# Mutating a minibinder against an Oceanicoccus STAS/SEC14 domain-containing protein

Target, a STAS/SEC14 domain-containing protein from Oceanicoccus: MNMPCVPKWLGKIIHWNFKGEITTEQLIDTFAELYGDARFDDTRGQVRNYREIKGAFTVEDVRKIAAYDRAAAKTNPYMKVAVVTTGHETHSAFAALYDAELYDTNWEISLFTCEEEALAWVG

Starting minibinder: QRPGIKFHNSDGQQTNLSILRTAVNLLKSEGLPIEDDLSKRLEKVFAPGDDISEEEFQEFMREL

Here is the predicted structure of the unmutated complex.
Amino acid sequence: MNMPCVPKWLGKIIHWNFKGEITTEQLIDTFAELYGDARFDDTRGQVRNYREIKGAFTVEDVRKIAAYDRAAAKTNPYMKVAVVTTGHETHSAFAALYDAELYDTNWEISLFTCEEEALAWVG
Amino acid sequence: QRPGIKFHNSDGQQTNLSILRTAVNLLKSEGLPIEDDLSKRLEKVFAPGDDISEEEFQEFMREL
């Protein structure tokens, strides 16, 4: 019963390395399982690496992901989420739309192309 | 006040305005409306002083 992507804890940071063809529903399932994990309450940073993900996502997909994060922000109100992409402007636009859905939370979102910089930012 | 998203990884050609334009085009291509609440949230994402003023943001949104 392996999830298509399993997070790794690096202290108080959750690291996601998404690879290959992963659907939005698979992403949501993995996030939902994490948010039910007792260790999530002590987590203060996430690095979500999408550099090797394949597939096309829509704005509605991004909004669905954001809705789950909004719910998580009710139980863990302070989080740094670093999104790592290949740097295409479409990725920046999706990240902006994602951030807009979280406008009323205390989750901070930043976009990187370098995983090491993302890890340093989340601390 | 929540800080807006920071872009640490542009390809050297991206500005807040170009990213906003691309986001609006994505919404239009999916037939999604840009209602007042979304417009206000987008303004908060690109907070004045980053590289798009409040006046520039409102002018761009009026063209939609």

All structures and binding effects described here are computed, not measured.

1. What happens when the binder's loops receive two mutations, asparagine 9 to glutamate and glutamine 14 to leucine? The design comes out behind in the prediction, so the starting design remains the parent sequence. Asn9 packs against the target's Leu111, Phe112 and Thr113, whereas Glu9 only grazes Thr113. Leu14 still touches target Glu89, but its hydrocarbon side chain cannot replace glutamine's hydrogen bonds to Ser92 and the Gly87 backbone. Either loss could matter.

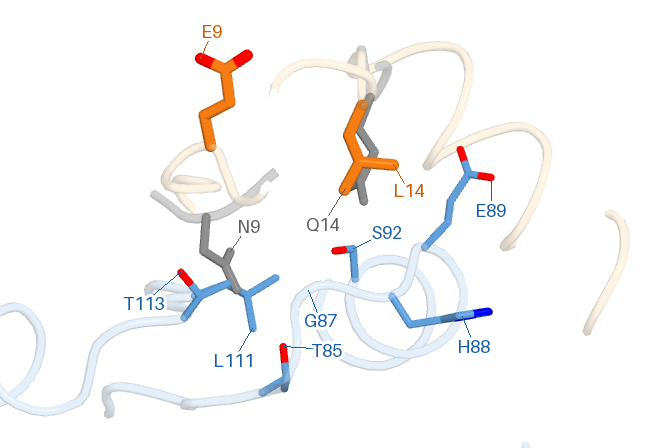
Asparagine 9 to glutamate and glutamine 14 to leucine, with old side chains gray, new ones orange, and target residues including Glu89, Ser92 and Leu111 blue. Each close-up shows one of several predicted models, with close polar atoms joined by dashes; some don't hold up in repeat predictions, and the text doesn't count them.

2. How does the binder respond to glutamate 35 to arginine with methionine 61 to isoleucine? It is predicted to bind far more tightly and becomes the parent sequence. Loop position 35 has no lasting target contact in either form. In helix 3, Met61 has none either, but Ile61 rests on the target's Ala96 and Ala100. Binder Leu64 also reaches target Ala96 and Leu97. Covering this nonpolar helix face plausibly helps, though neither mutation is tested alone.

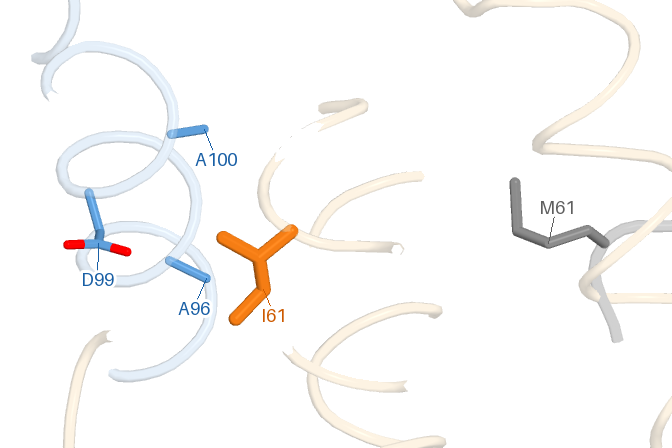
Methionine 61 to isoleucine beside target Ala96, Asp99 and Ala100, with the old binder overlaid on the new pose.

3. What comes of asparagine 9 to leucine and glutamine 13 to serine? The design is superior by the score and takes over as the parent sequence. By now Asn9 only skims the target, while Leu9 packs against target Leu111, a natural hydrophobic pairing. That is the likelier contribution, since loop position 13 makes no steady contact before or after.

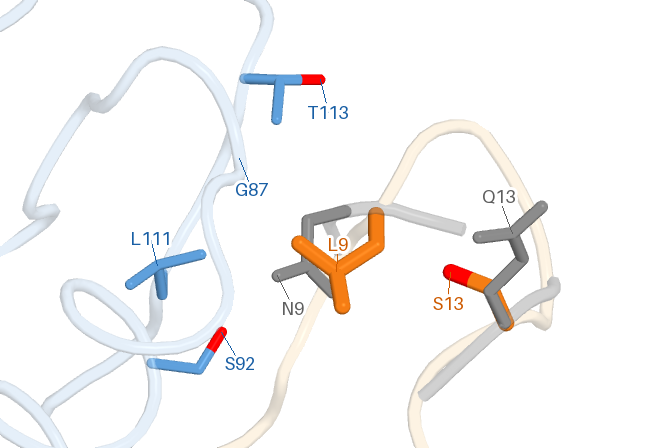
Asparagine 9 to leucine and glutamine 13 to serine, with target Gly87, Ser92, Leu111 and Thr113.

4. What is the effect of leucine 32 to isoleucine and isoleucine 61 to arginine? The pair is predicted to weaken binding and is dropped. Loop residue 32 keeps the target's Val59 but loses Glu60. Arg61 forms a salt bridge with target Asp99, yet gives up isoleucine's packing on Ala96 and Leu97. The new charge pair may not repay the lost hydrophobic contact.

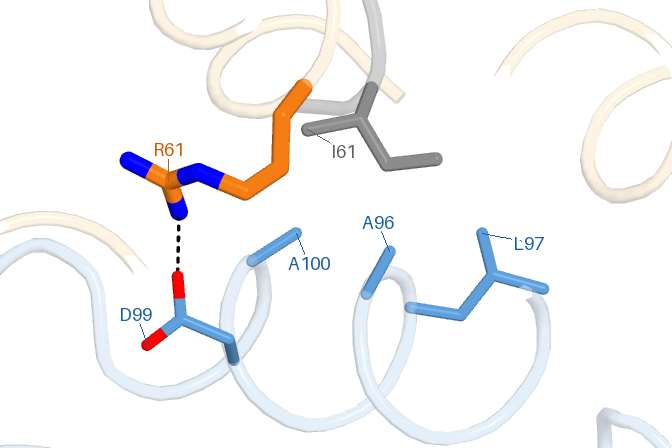
Isoleucine 61 to arginine, with target Ala96, Leu97, Asp99 and Ala100.

5. Where do isoleucine 5 to leucine and histidine 8 to arginine leave the design? It is inferior by the score, and the parent sequence stays. In the binder's opening loop, Leu5 retains all of isoleucine's partners, the target's Ala95, Ala96, Asp99, Ile109 and Ser110. In strand 1, Arg8 keeps the backbone hydrogen bond with target Leu111 but stops packing against it. That loss, or a subtler misfit of Leu5, could be responsible.

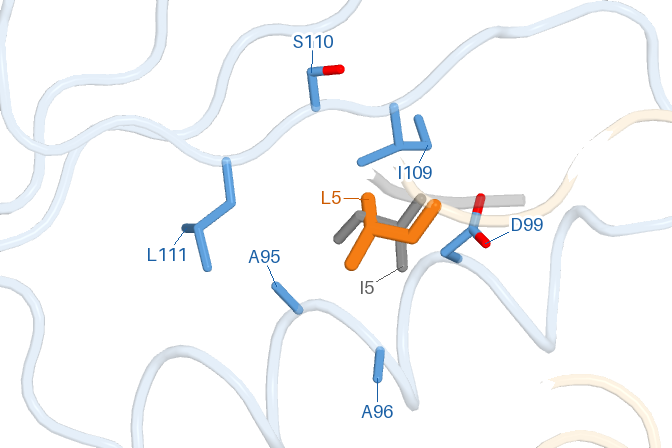
Isoleucine 5 to leucine among target Ala95, Ala96, Asp99 and Ile109.

6. How do leucine 26 to phenylalanine and leucine 32 to valine fare? The design is predicted to bind more weakly and is set aside. In helix 1, Phe26 adds the target's Thr90 and Ala93 to the existing Phe94 contact. The shorter Val32, however, loses target Val59 and Glu60 and just brushes Arg63, suggesting that this loop needs leucine's reach.

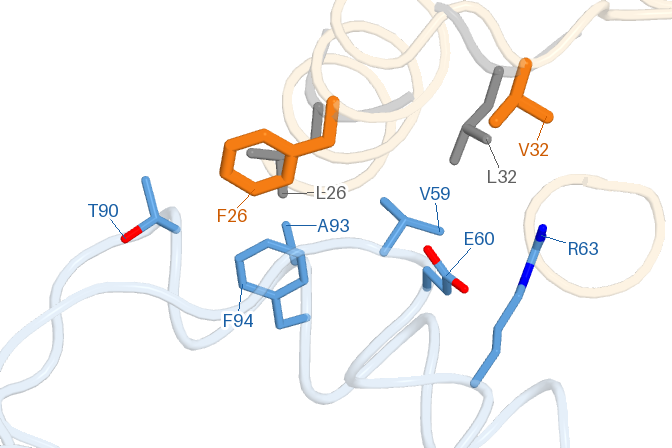
Leucine 26 to phenylalanine and leucine 32 to valine, with target Val59, Glu60, Arg63 and Phe94.

7. What follows from isoleucine 5 to alanine and leucine 9 to arginine? The design falls far behind in the prediction and is discarded. Of isoleucine's partners, Ala5 keeps only target Asp99, and Arg9 lets go of target Leu111. Binder Arg2 also loses hydrogen bonds to the backbone of the target's Thr105 and Trp107. Removing two hydrophobic contacts probably loosens this whole segment.

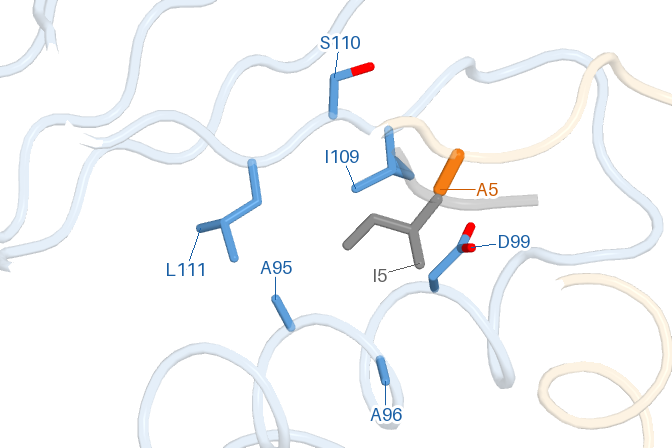
Isoleucine 5 to alanine, with target Ala95, Ala96, Asp99 and Ile109.

8. What if isoleucine 5 to alanine is paired with leucine 26 to phenylalanine? Predicted binding is much weaker, and the parent sequence is unchanged. Phe26 again broadens its contact, but Ala5 merely grazes target Ser110, and binder Lys6 loses its backbone hydrogen bond with target Ile109. Both large setbacks so far share Ala5, whose methyl group seems too small to fill the site between the target's helix and strand.

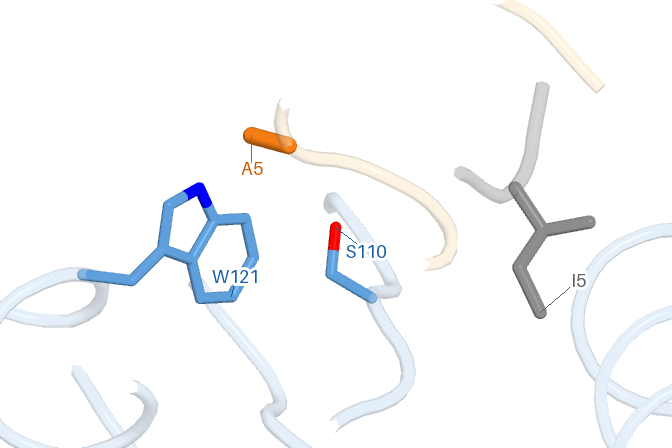
Isoleucine 5 to alanine with target Ser110 and Trp121, the old binder superimposed on the new pose.

9. Do threonine 22 to glycine and arginine 62 to valine make a difference? The design comes out about level in the prediction and is not adopted. In helix 1, Gly22 gives up a hydrogen bond to the target's Glu89 and most of threonine's packing. In helix 3, Val62 keeps target Tyr103 and adds Ala100. The effects may cancel, or both may be small.

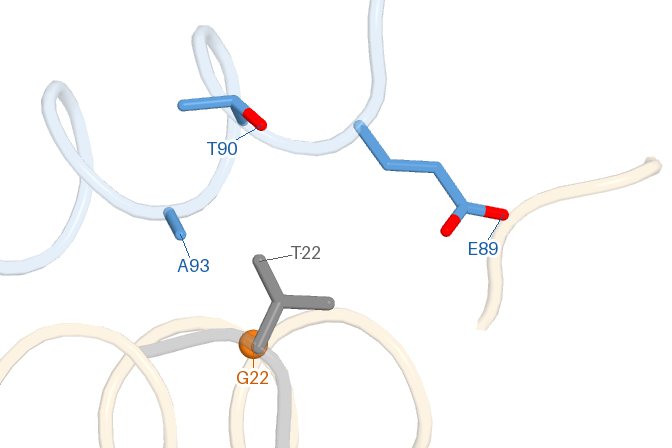
Threonine 22 to glycine, with target Glu89, Thr90 and Ala93.

10. How do isoleucine 5 to valine and leucine 26 to methionine compare? They leave predicted binding about the same, so the parent sequence stands. Val5 loses the target's Ala95 and Ser110 but holds Ala96, Asp99 and Ile109, perhaps because it shares isoleucine's branched shape. Flexible Met26 adds target Val59, Thr90 and Ala93, which might offset a small loss.

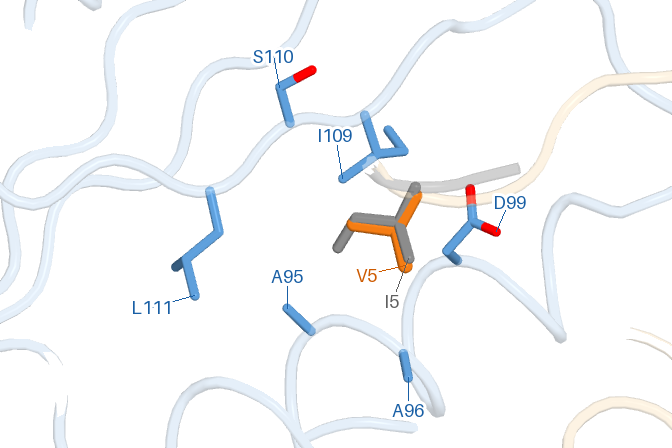
Isoleucine 5 to valine, with target Ala95, Ala96, Asp99 and Ile109.

11. What do arginine 2 to lysine and leucine 26 to arginine do? The design is roughly equal by the score and is not kept. Still positive, Lys2 preserves the salt bridge with the target's Asp99 and hydrogen bonds to the Leu102 and Trp107 backbone, though not to Thr105. Arg26 still lies against target Phe94, adds Val59 and hydrogen-bonds to the Phe57 backbone. Its long hydrocarbon stem may stand in for leucine.

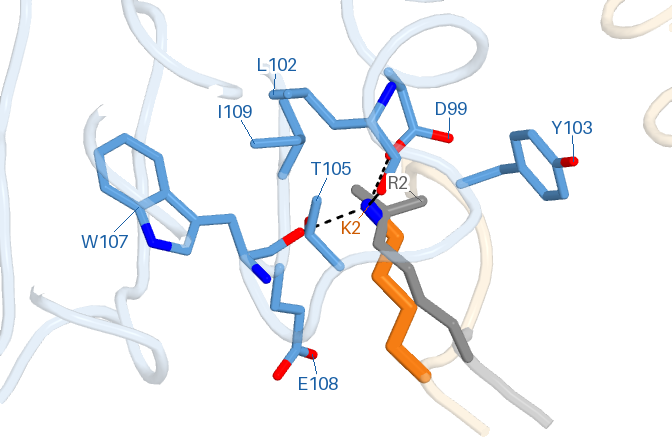
Arginine 2 to lysine, with target Asp99, Leu102, Thr105 and Trp107.

12. What results from isoleucine 5 to tryptophan and glutamine 14 to glutamate? These mutations are predicted to weaken binding greatly and are dropped. Despite its bulk, Trp5 loses the target's Ala95 and Ser110 and the backbone hydrogen bond to Asp99, while binder Arg2 slips from target Leu102 and Thr105. Glu14 keeps the hydrogen bond to target Ser92 but places a negative charge beside Glu89. Crowding and repulsion may both contribute.

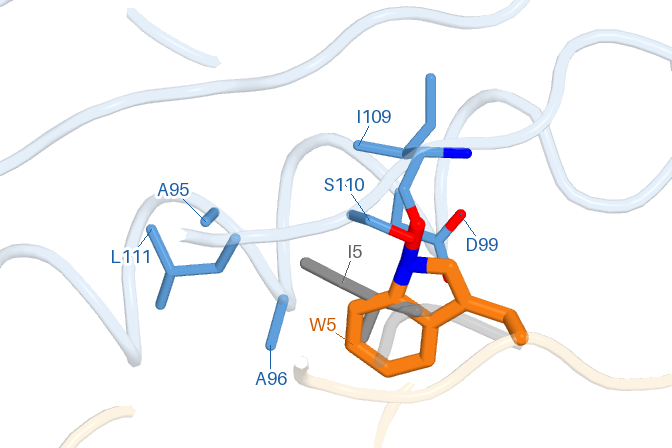
Isoleucine 5 to tryptophan, with target Ala95, Ala96, Asp99 and Ile109.

13. How does the design do with phenylalanine 7 to methionine and leucine 27 to threonine? It is far inferior by the score, and the parent sequence remains. In strand 1, Met7 keeps the target's Leu111 but loses Ser92. In helix 1, Leu27 packs against target Val59 and Leu97, which the smaller, more polar Thr27 scarcely reaches. Both mutations plausibly thin the hydrophobic core of the interface.

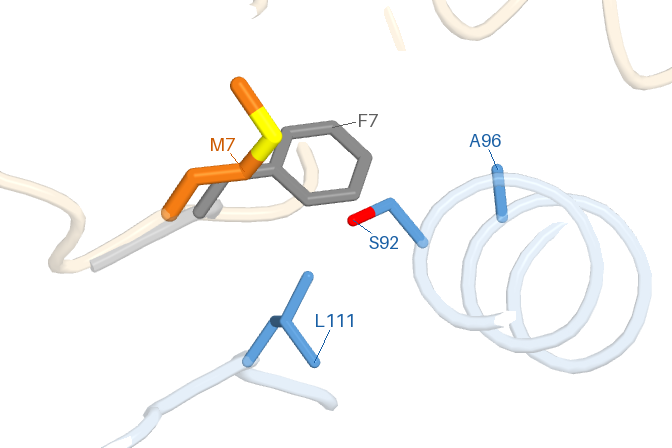
Phenylalanine 7 to methionine, with target Ser92, Ala96 and Leu111.

14. What about phenylalanine 7 to isoleucine with glutamate 30 to proline? The design is predicted to bind much more weakly and is discarded. Ile7 keeps both of phenylalanine's partners, target Ser92 and Leu111, so those contacts do not explain the drop. Pro30 loses glutamate's packing on the target's Thr58 and Val59 and its hydrogen bond to the Val59 backbone. Proline may also distort the end of helix 1.

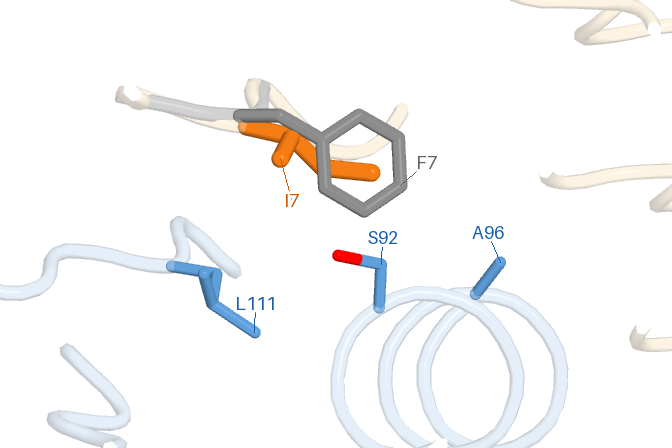
Phenylalanine 7 to isoleucine, with target Ser92, Ala96 and Leu111.

15. How do serine 18 to lysine and leucine 26 to isoleucine affect the design? Predicted binding hardly changes, and the parent sequence stays. In helix 1, Lys18 forms no salt bridge with the target's Glu89, and the hydrogen bonds to it from binder Ser18 and Thr22 disappear. Ile26 keeps target Phe94 and adds Thr90. As in trial 9, helix 1's hydrogen bonds to Glu89 appear replaceable.

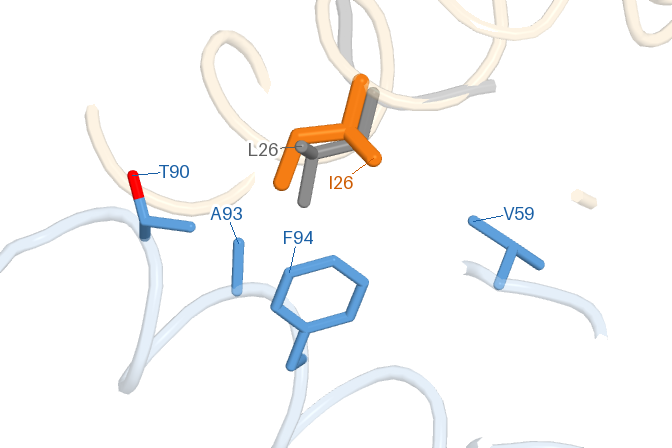
Leucine 26 to isoleucine, with target Val59, Thr90, Ala93 and Phe94.

16. What happens with glutamate 30 to lysine and leucine 32 to phenylalanine? The design comes out behind in the prediction and is not adopted. Lys30 removes a like-charge pairing with the target's Glu60 but makes no steady contact, forfeiting the hydrogen bond to the Val59 backbone. Phe32 keeps target Val59 and loses Glu60. The lost contacts seem to outweigh any relief from repulsion.

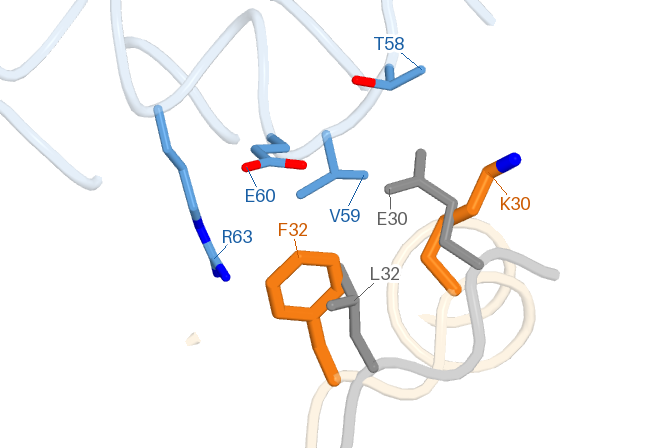
Glutamate 30 to lysine and leucine 32 to phenylalanine, with target Thr58, Val59, Glu60 and Arg63.

The best design overall comes from trial 3 and carries Leu9, Ser13, Arg35 and Ile61. It is predicted to bind far more tightly than the starting design, with a confidently modelled interface.

Final sequence: QRPGIKFHLSDGSQTNLSILRTAVNLLKSEGLPIRDDLSKRLEKVFAPGDDISEEEFQEFIREL

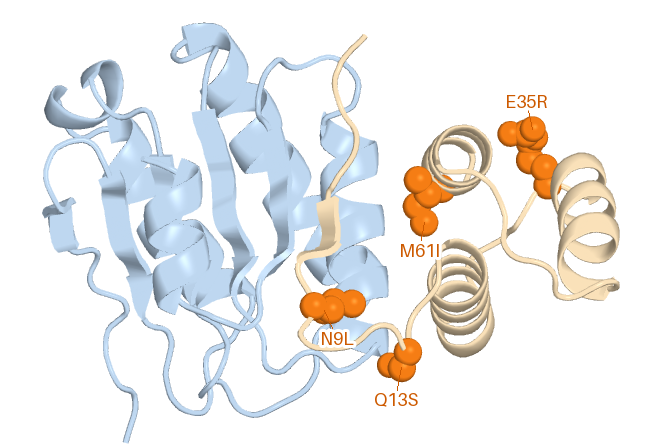
The final complex, with the target pale blue, the binder pale orange and side chains that differ from the start as orange spheres.

What does this target want from a binder? Because mutations come in pairs, single-position preferences are inferences. The predictions favor hydrophobic cover for the target helix bearing Ala96, Leu97 and Ala100, supplied by binder Ile61 and Leu27, with isoleucine or perhaps valine at position 5. They also favor binder residues 6 to 8 pairing with the target strand at Ile109 and Leu111, while binder Phe7, His8 and Leu9 pack against Leu111.

Around this core, the favored binder has a positive residue at position 2 for target Asp99, a neutral hydrogen-bonding Gln14 beside target Glu89 and Ser92, and Glu30 and Leu32 against target Val59. Binder positions 18, 22, 26 and 62 appear more tolerant. The predictions argue against alanine or tryptophan at binder position 5, charged residues at 9, 14 or 61, a small polar residue at 27, and substitutions that pull 30 or 32 away from the target.